The target is a glutathione transferase from Pentapetalae, with this sequence: MASLYKHEDLPPPLDSTASPPPLFDGTTRLYIAYSCPFAQRVWIIRNYKGLQDKIKLVPINLQNRPAWYKEKVYAGNKVPSLEHNGKVIGESIDLIKYVDSNFEGPSLFPDDPAKRKFGEDLISYLDKFVGGVYTSFQSDPVKEANAQFDYLENALNKFDDGPFFLGQLSLVDIAYIPFVERFQIFLSEAFKYDITAGRPKLALWIEELNKIDAYKVTKTNPKELVEFYKKRFLNDQH

The starting binder is a nanobody (VHH), with this sequence: QVQLVESGGGLVQPGRSLRLSCAASGYVIIVKAMAWYRQAPGKQRELVASIDFDDSTDYADSVKGRFTISRDNGKNTVYLQMNSLKPEDTAVYYCNVLGSKYWGQGTQVTVSS

Predicted complex (target, then binder):
């Protein structure tokens, strides 16, 4: 299915010197950071549904955040958040479900009860997947991350109408790809670990997602990611 | 289900330091944004410091420059380093998964000569 993605020039991130947009003026705004994998989930679904004109993108500089963001938009002071209908909603998994059900565009969750149940199970596994791989960075990823990527490989074999977890592209793929993208980059660079070796379904899944413009334009900078992960996970004595 | 356990509180003299620890169950520290709150007698619970997934931090004005939040992903632990302690820092300090209902039971910090 062809993406509804519309080309746009990405705005520069707002820092502590920037004035707020006209908050709560009826405009729907998605607050992100371009490097944030959680925000990327919502950014992808916005793009995939062709909502670039309906949901304004507001990137935040996380290292120098505007005071008005915490004070007037989202007290949690984190991204993503969605300003819609006079309210601000946070939490990326809640937000991708919210956008899927409250905005036009192709549905990203199937009607089939078995696929819905499996999708819910995969969403529930996210923290264990992400945490398990993160934890492996401080020990032996070659030994300790295998189970997590084997889990994804097996999950991609659940239905025979792939290449996506639930057959067609869904919220599950969107929830996972920001982290799999980063893990592929970092594990290859820092540990010479190819997450797709011996995992043909995972390899196909990554390849097919990289054909989707709505996702491609959101991808992280590999060099910046590697430096960030080294600092966060390999320099724990500060 | 999330369990948070604080430790490291105690009685200290003004100007001294303490380091609080918050141990968490599961993958909470490494995946979620975390916060330290405090509650002094007769006052509302207030946010002291927070740390996001990218290790970006935020602090209450009353503690800026004196307190540092950090995390150790290998130990699934969040820390609050409290330097130059003042009597007004006396409170029960709580660990929290930021924006959630998950709280520790608290650890008492008392700053008194």
């Amino acid at each position: 299915m062809a993406s509804l993605y519309k080309h746009e020039d990405l705005p520069p991130p707002l820092d502590s010197t920037a004035s707020p947009p006209p908050l709560f003026d009826g405009t729907t705004r998605l607050y992100i950071a371009y490097s944030c994998p959680f925000a990327q989930r919502v950014w992808i679904i916005r793009n995939y549904k062709g909502l670039q004109d309906k949901i304004k993108l507001v990137p935040i500089n996380l290292q120098n955040r505007p005071a008005w963001y915490k004070e007037k938009v989202y007290a949690g002071n984190k991204v993503p958040s969605l300003e819609h209908n006079g309210k601000v909603i946070g939490e990326s998994i809640d937000l991708i479900k919210y956008v899927d059900s409250n905005f036009e565009g192709p549905s990203l969750f199937p009607d089939d009860p078995a696929k819905r149940k499996f999708g819910e199970d995969l969403i529930s596994y996210l923290d264990k997947f992400v945490g398990g791989v993160y934890t492996s960075f401080q020990s032996d990823p070659v030994k300790e991350a295998n189970a997590q990527f084997d889990y994804l490989e097996n999950a991609l074999n659940k239905f025979d109408d792939g290449p996506f977890f639930l057959g067609q592209l869904s919220l599950v793929d969107i929830a996972y790809i920001p982290f799999v993208e980063r893990f592929q980059i970092f594990l290859s660079e820092a540990f010479k670990y190819d997450i797709t070796a011996g995992r043909p379904k995972l390899a196909l899944w990554i390849e097919e997602l990289n054909k989707i413009d709505a996702y491609k334009v959101t991808k992280t900078n590999p060099k910046e990611l590697v430096e960030f992960y080294k600092k966060r996970f390999l320099n724990d004595q500060h | 289900q999330v369990q948070l356990v604080e430790s490291g509180g105690g009685l200290v003299q003004p100007g001294r330091s303490l380091r609080l620890s918050c141990a968490a169950s599961g993958y909470v520290i490494i995946v979620k944004a975390m916060a330290w709150y405090r509650q002094a007698p007769g006052k509302q619970r207030e946010l002291v410091a927070s740390i996001d997934f990218d290790d970006s931090t935020d602090y209450a004005d009353s503690v800026k420059g004196r307190f540092t939040i950090s995390r150790d992903n290998g130990k699934n632990t969040v820390y609050l380093q409290m330097n130059s302690l003042k009597p007004e820092d006396t409170a029960v300090y709580y660990c929290n998964v930021l924006g959630s209902k998950y709280w520790g039971q608290g650890t008492q910090v008392t700053v008194s000569s």

Residues are numbered sequentially along each chain, not by an antibody scheme. Every structure here is computed, and every binding outcome is inferred from those structures rather than measured.

The site spans several target helices and loops. In the binder's CDR1, Y27, I30 and V31 lie along the target helix that runs through K128 to Y134, and K32 pairs with target D127. In CDR2, F53 sits against a largely nonpolar patch of target C36, P37, F38 and L62, while the binder's D52, D55 and D58 form salt bridges with target R65, R232 and K70, respectively. In CDR3, L98 rests on target G76.

Each design is made from, and compared with, the best sequence so far, called the parent sequence.

## Design 1: F53V

Modelling F53V suggests poorer binding to the target. The phenylalanine ring lies against target C36, P37, F38 and L62, and valine is probably too short to cover that patch. The variant cannot be placed reliably on the target, so its contacts are unknown. F53 stays.

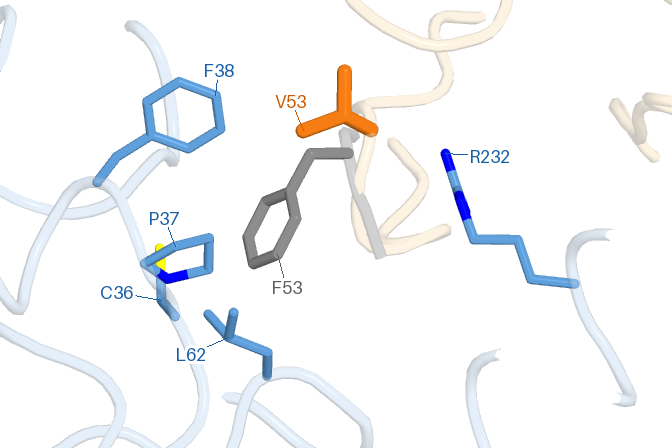
F53V beside target C36, P37, F38 and L62, with the old side chain in gray, the new one in orange and target residues in blue. Dashes in these pictures mark polar contacts in a single prediction; some don't hold up in repeat predictions, and the text doesn't count them.

## Design 2: V31L, K32Y, A33P

All told, the V31L, K32Y, A33P variant is predicted to bind more weakly. In the parent sequence, V31 touches target V130, K32 pairs with target D127, and A33 grazes target K78. Tyrosine cannot keep the salt bridge, and proline may strain the backbone, but with no trustworthy model of the complex, neither explanation can be checked. All three mutations are dropped.

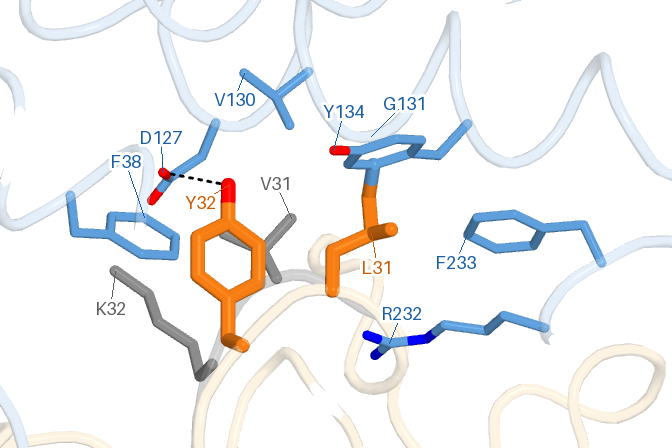
V31L and K32Y with target D127, V130, G131 and Y134.

## Design 3: I30L, F53W, L98Y

The I30L, F53W, L98Y variant gains a great deal of predicted affinity. W53 keeps target C36, P37 and F38, gives up L62, and reaches S35 and F228. Y98 still rests on target G76, but now also hydrogen-bonds to its backbone and lies against target K78. L30 exchanges target F233 for G131 while keeping Y134. The backbone hydrogen bonds from binder positions 30 and 53 to target R232 survive.

The larger aromatic side chains plausibly cover more of the site, although this comparison cannot divide the credit. This variant becomes the parent sequence.

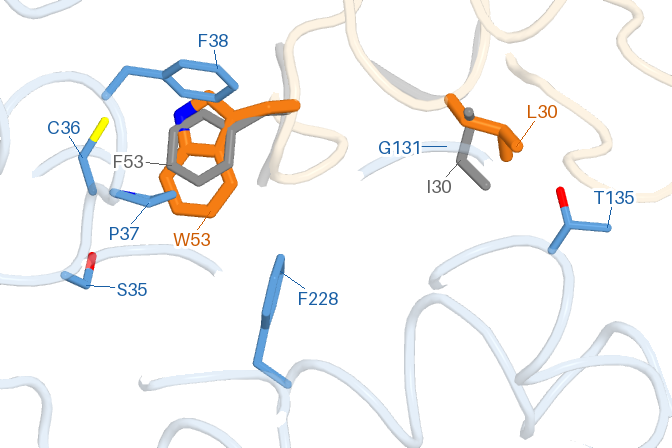
F53W and I30L with target S35, C36, P37, F38, G131 and F228.

## Design 4: D58Y

The D58Y variant, built from the new parent sequence, is the weaker binder in the prediction. Both side chains touch target K70, but only aspartate can pair with its positive charge. New polar contacts elsewhere, including a salt bridge from binder D52 to target R65, apparently fail to make up for that loss. D58 stays.

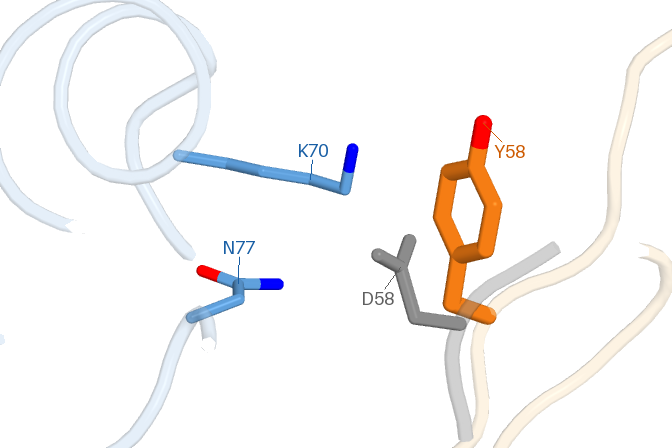
D58Y with target K70 and N77.

## Design 5: D54T, S56T, Y98F

The D54T, S56T, Y98F variant's modelled grip is far looser than before. In the parent sequence, D54 touches target F228, S56 hydrogen-bonds to target R65, and Y98 hydrogen-bonds to the backbone of target G76. The mutations look mild, yet they remove a charge and the tyrosine hydroxyl while adding branched side chains to CDR2. No dependable pose shows which matters most, and none is kept.

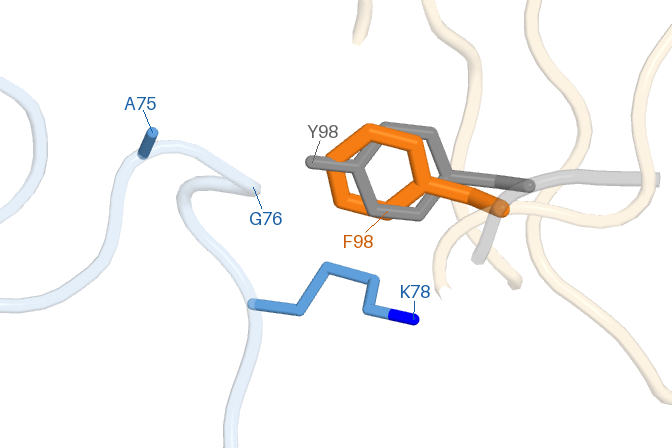
Y98F with target A75, G76 and K78.

## Design 6: K101D

Modelling K101D suggests essentially unchanged binding. Neither side chain makes lasting contact with the target from this CDR3 position, which probably explains why reversing the charge matters so little. Binder Y27 loses target G132 and binder Y98 loses its hydrogen bond to target G76, a reminder that individual modelled contacts can vanish without evident cost. The parent sequence stands.

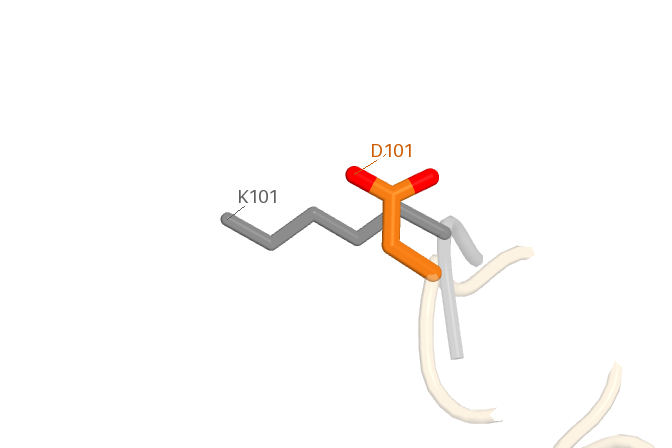
K101D, with no target residue near enough to draw.

## Design 7: Y27H

All told, the Y27H variant is expected to bind about as well as the parent sequence. Tyrosine lies across target K128, G131 and G132, where the glycines leave the helix surface open to a flat ring. Histidine keeps G131 and hydrogen-bonds to target T135, while binder S50 gains a hydrogen bond to target K78. These polar contacts may offset the reduced packing. Y27 is retained.

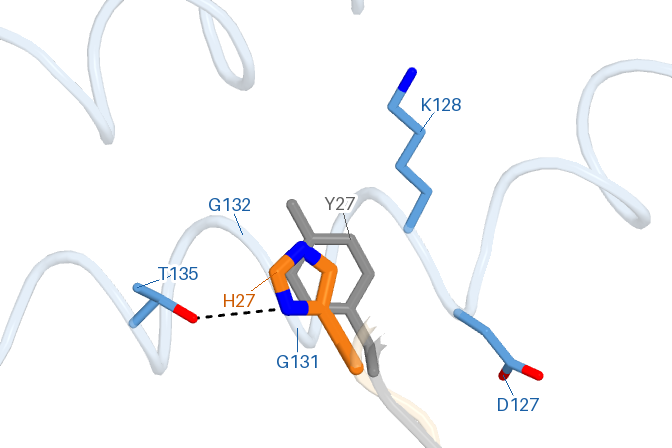
Y27H with target K128, G131, G132 and T135.

## Design 8: A33P, D55S, D58G

The A33P, D55S, D58G variant suffers a large loss of predicted affinity. Binder position 33 still touches target K78, and position 55 still only brushes target R232. The visible change is that G58 loses both packing and charge pairing with target K70. That echoes D58Y, though proline and glycine may also disturb the backbone. The mutations are discarded.

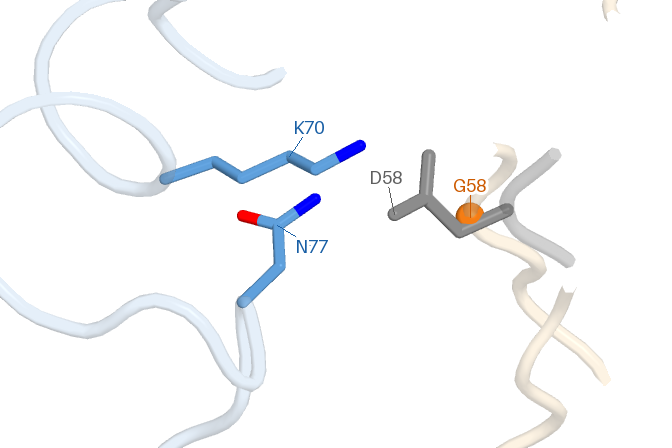
D58G with target K70 and N77.

## Design 9: Y27I

Set against the parent sequence, the Y27I variant is computed to be the weaker binder. The contacts with target K128, G131 and G132 disappear, and a new salt bridge from binder D55 to target R232 does not rescue the design. Since histidine is tolerated here, a flat ring seems to suit this helix better than a branched aliphatic group. Y27 stays.

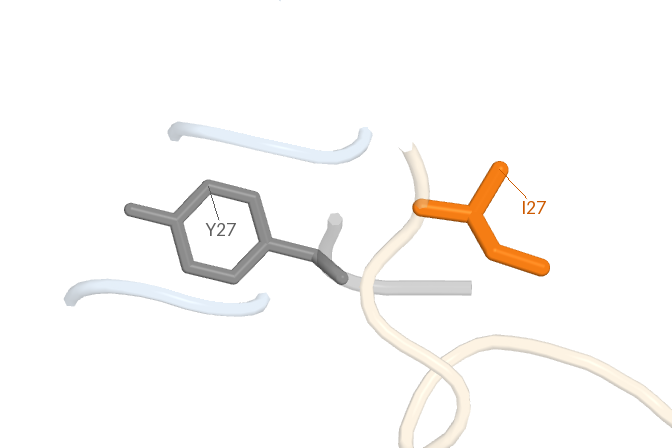
Y27I, with the old binder laid onto the new pose and no target residue near enough to draw.

## Design 10: D52H

The D52H variant's predicted grip is about as tight as before. In the parent sequence D52 touches target K78, and histidine touches both K78 and R65. Binder W53 also picks up target L62, while binder A33 loses target K78. A negative charge at position 52 thus appears dispensable in this background, but the mutation is not carried forward.

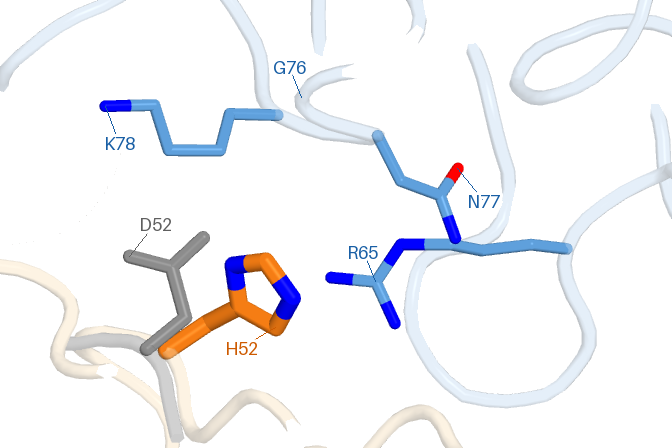
D52H with target R65, G76, N77 and K78.

## Design 11: A33R

Modelling A33R suggests much poorer binding. The small alanine sits directly against target K78, so arginine would bring both bulk and positive charge next to a lysine. Crowding and repulsion are reasonable inferences, although the variant settles into no convincing pose that could confirm them. A33 stays.

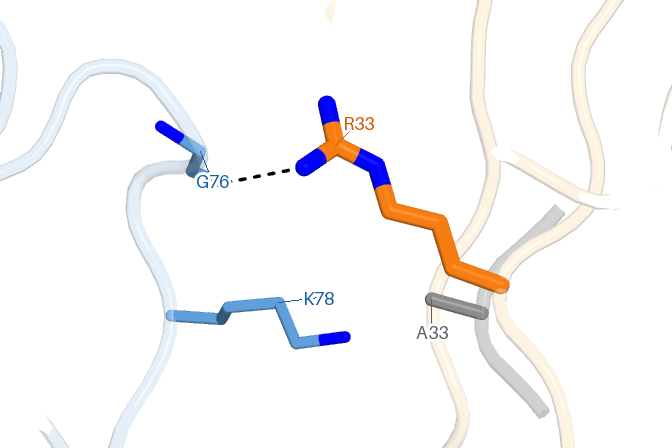
A33R with target G76 and K78.

## Design 12: G99L

All told, the G99L variant is predicted to bind more strongly. Glycine has no persistent contact here, whereas leucine rests against target G76 and K78, on the loop already held by binder Y98. The gain probably comes from extending that packed surface, since the hydrocarbon stem of a lysine makes a good partner for a nonpolar side chain. G99L joins the parent sequence.

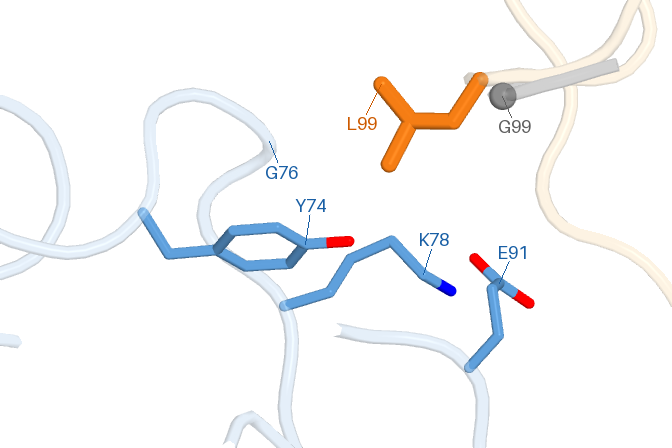
G99L with target Y74, G76, K78 and E91.

## Design 13: L30F, W53F, D54Y

The L30F, W53F, D54Y variant loses a great deal of computed affinity. F53 leaves the patch around target P37 and F38 and lies against target Y134, F228 and F233. Y54 takes over target C36 and L62 and hydrogen-bonds to the backbone of S35, while F30 adds target Q138 and F233. Elsewhere, binder D52 switches its salt bridge from target K78 to R65. The rearranged rings seem a poor substitute for the original fit, though no single mutation can be blamed. None is kept.

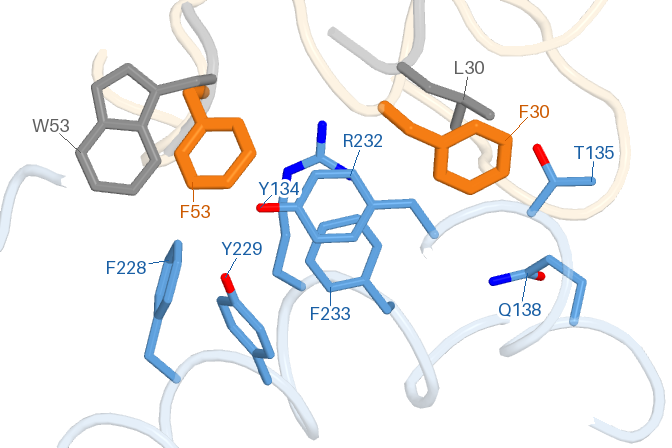
W53F and L30F with target Y134, Q138, F228, R232 and F233.

## Design 14: Y98D

Built from the same parent sequence, the Y98D variant is predicted to be by far the weaker binder. Aspartate forms a salt bridge with target K78, but gives up the ring's packing and the hydrogen bond to target G76. It also sits near the negative charge of target E91. The new ion pair apparently cannot repay those costs, and Y98 stays.

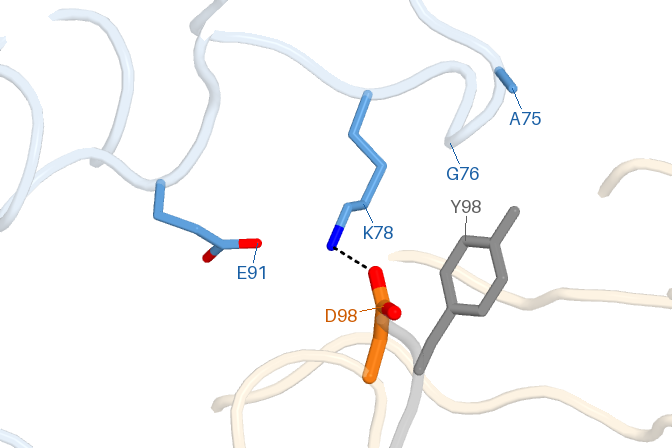
Y98D with target A75, G76, K78 and E91.

## Design 15: Y27F, V31S, Y98H

The Y27F, V31S, Y98H variant's expected grip is much looser than before. F27 makes no stable contact, so a ring alone does not guarantee a hold on the helix. S31 keeps target Y134 but loses D127 and V130. H98 touches target G76 without the hydrogen bond or the contact with target K78. Thinning the interface at CDR1 and CDR3 together probably explains the large drop. The parent sequence is unchanged.

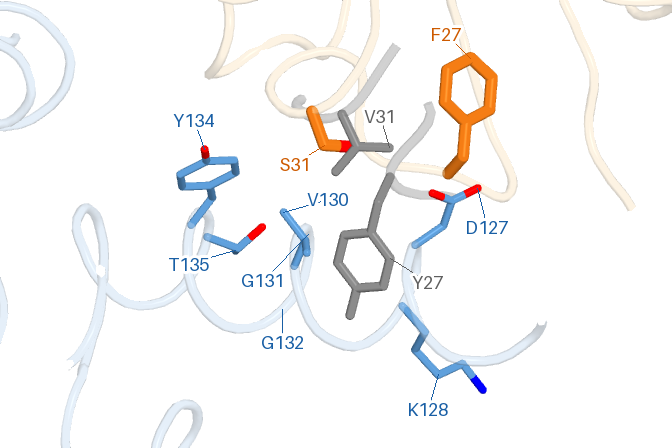
V31S and Y27F with target D127, K128, V130, G131, G132 and Y134.

## Design 16: K32R, D52L, S56Y

Modelling K32R, D52L and S56Y together suggests poorer binding. R32 preserves the salt bridge to target D127. L52 replaces a salt bridge to target K78 with simple packing, and Y56 does the same to a hydrogen bond with target R65. Binder L99 also comes away from target G76 and K78. These losses may outweigh a new salt bridge from binder D54 to target R65. The mutations are dropped.

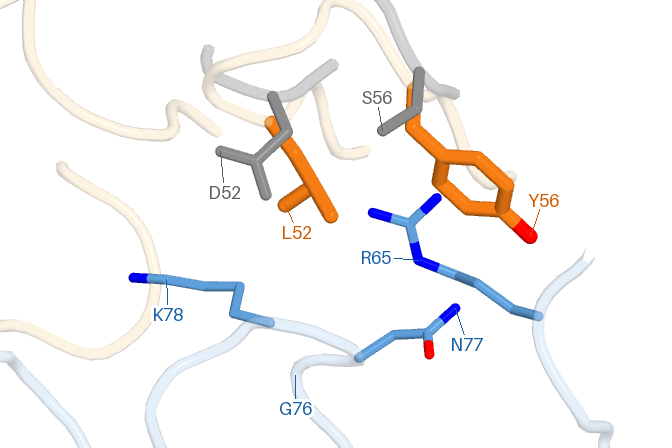
D52L and S56Y with target R65, G76, N77 and K78.

## Design 17: W53F

The W53F variant loses predicted affinity. Tryptophan spans target S35, C36, P37, F38, L62 and F228, whereas phenylalanine holds only P37 and F38 and lacks the backbone hydrogen bond to target R232. This isolated reversal supports the idea that the larger ring contributes to the gain in design 3. W53 stays.

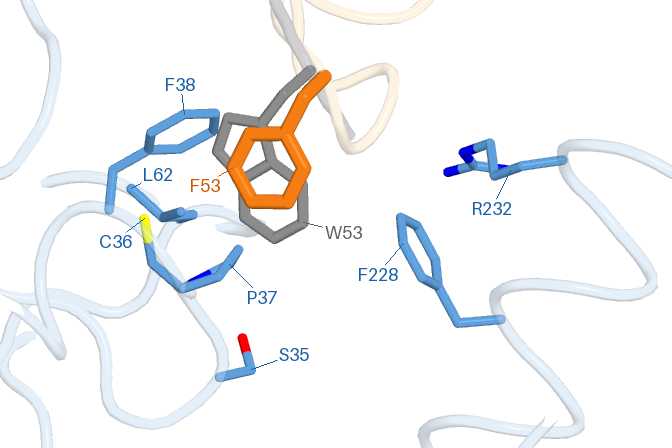
W53F with target S35, C36, P37, F38, L62, F228 and R232.

## What the target wants

The best design overall is design 12, which carries I30L, F53W, L98Y and G99L: QVQLVESGGGLVQPGRSLRLSCAASGYVILVKAMAWYRQAPGKQRELVASIDWDDSTDYADSVKGRFTISRDNGKNTVYLQMNSLKPEDTAVYYCNVYLSKYWGQGTQVTVSS

It is predicted to bind far better than the starting nanobody, with moderate confidence in the modelled interface.

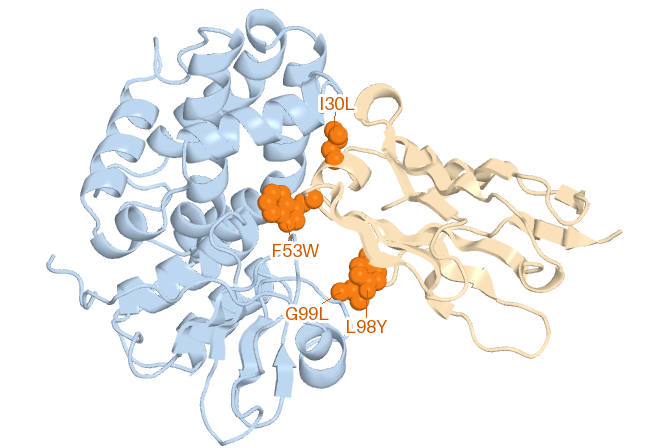
The whole final complex, with the target in pale blue, the binder in pale orange and the side chains that differ from the start as orange spheres.

The predictions favor a large aromatic side chain at binder position 53, covering the target patch around P37 and F38 and reaching F228. Tryptophan does better than phenylalanine, and phenylalanine better than valine. Against the target loop at G76 and K78, they favor tyrosine at binder position 98, which offers both packing and a hydrogen bond, with nonpolar leucine beside it at 99.

Around these anchors, they favor tyrosine or histidine at binder position 27 against target G131, a small alanine at 33, and aspartate at 58 opposite target K70. The best design also has nonpolar L30 and V31 against target Y134, K32 paired with target D127, and S56 hydrogen-bonded to target R65, although none of these is tested alone. Histidine at binder position 52 and aspartate at 101 appear tolerated without benefit.

The predictions argue against shrinking the side chain at 53, putting isoleucine at 27, placing a bulky positive residue at 33, removing the charge at 58, or trading the ring at 98 for an acid near target E91.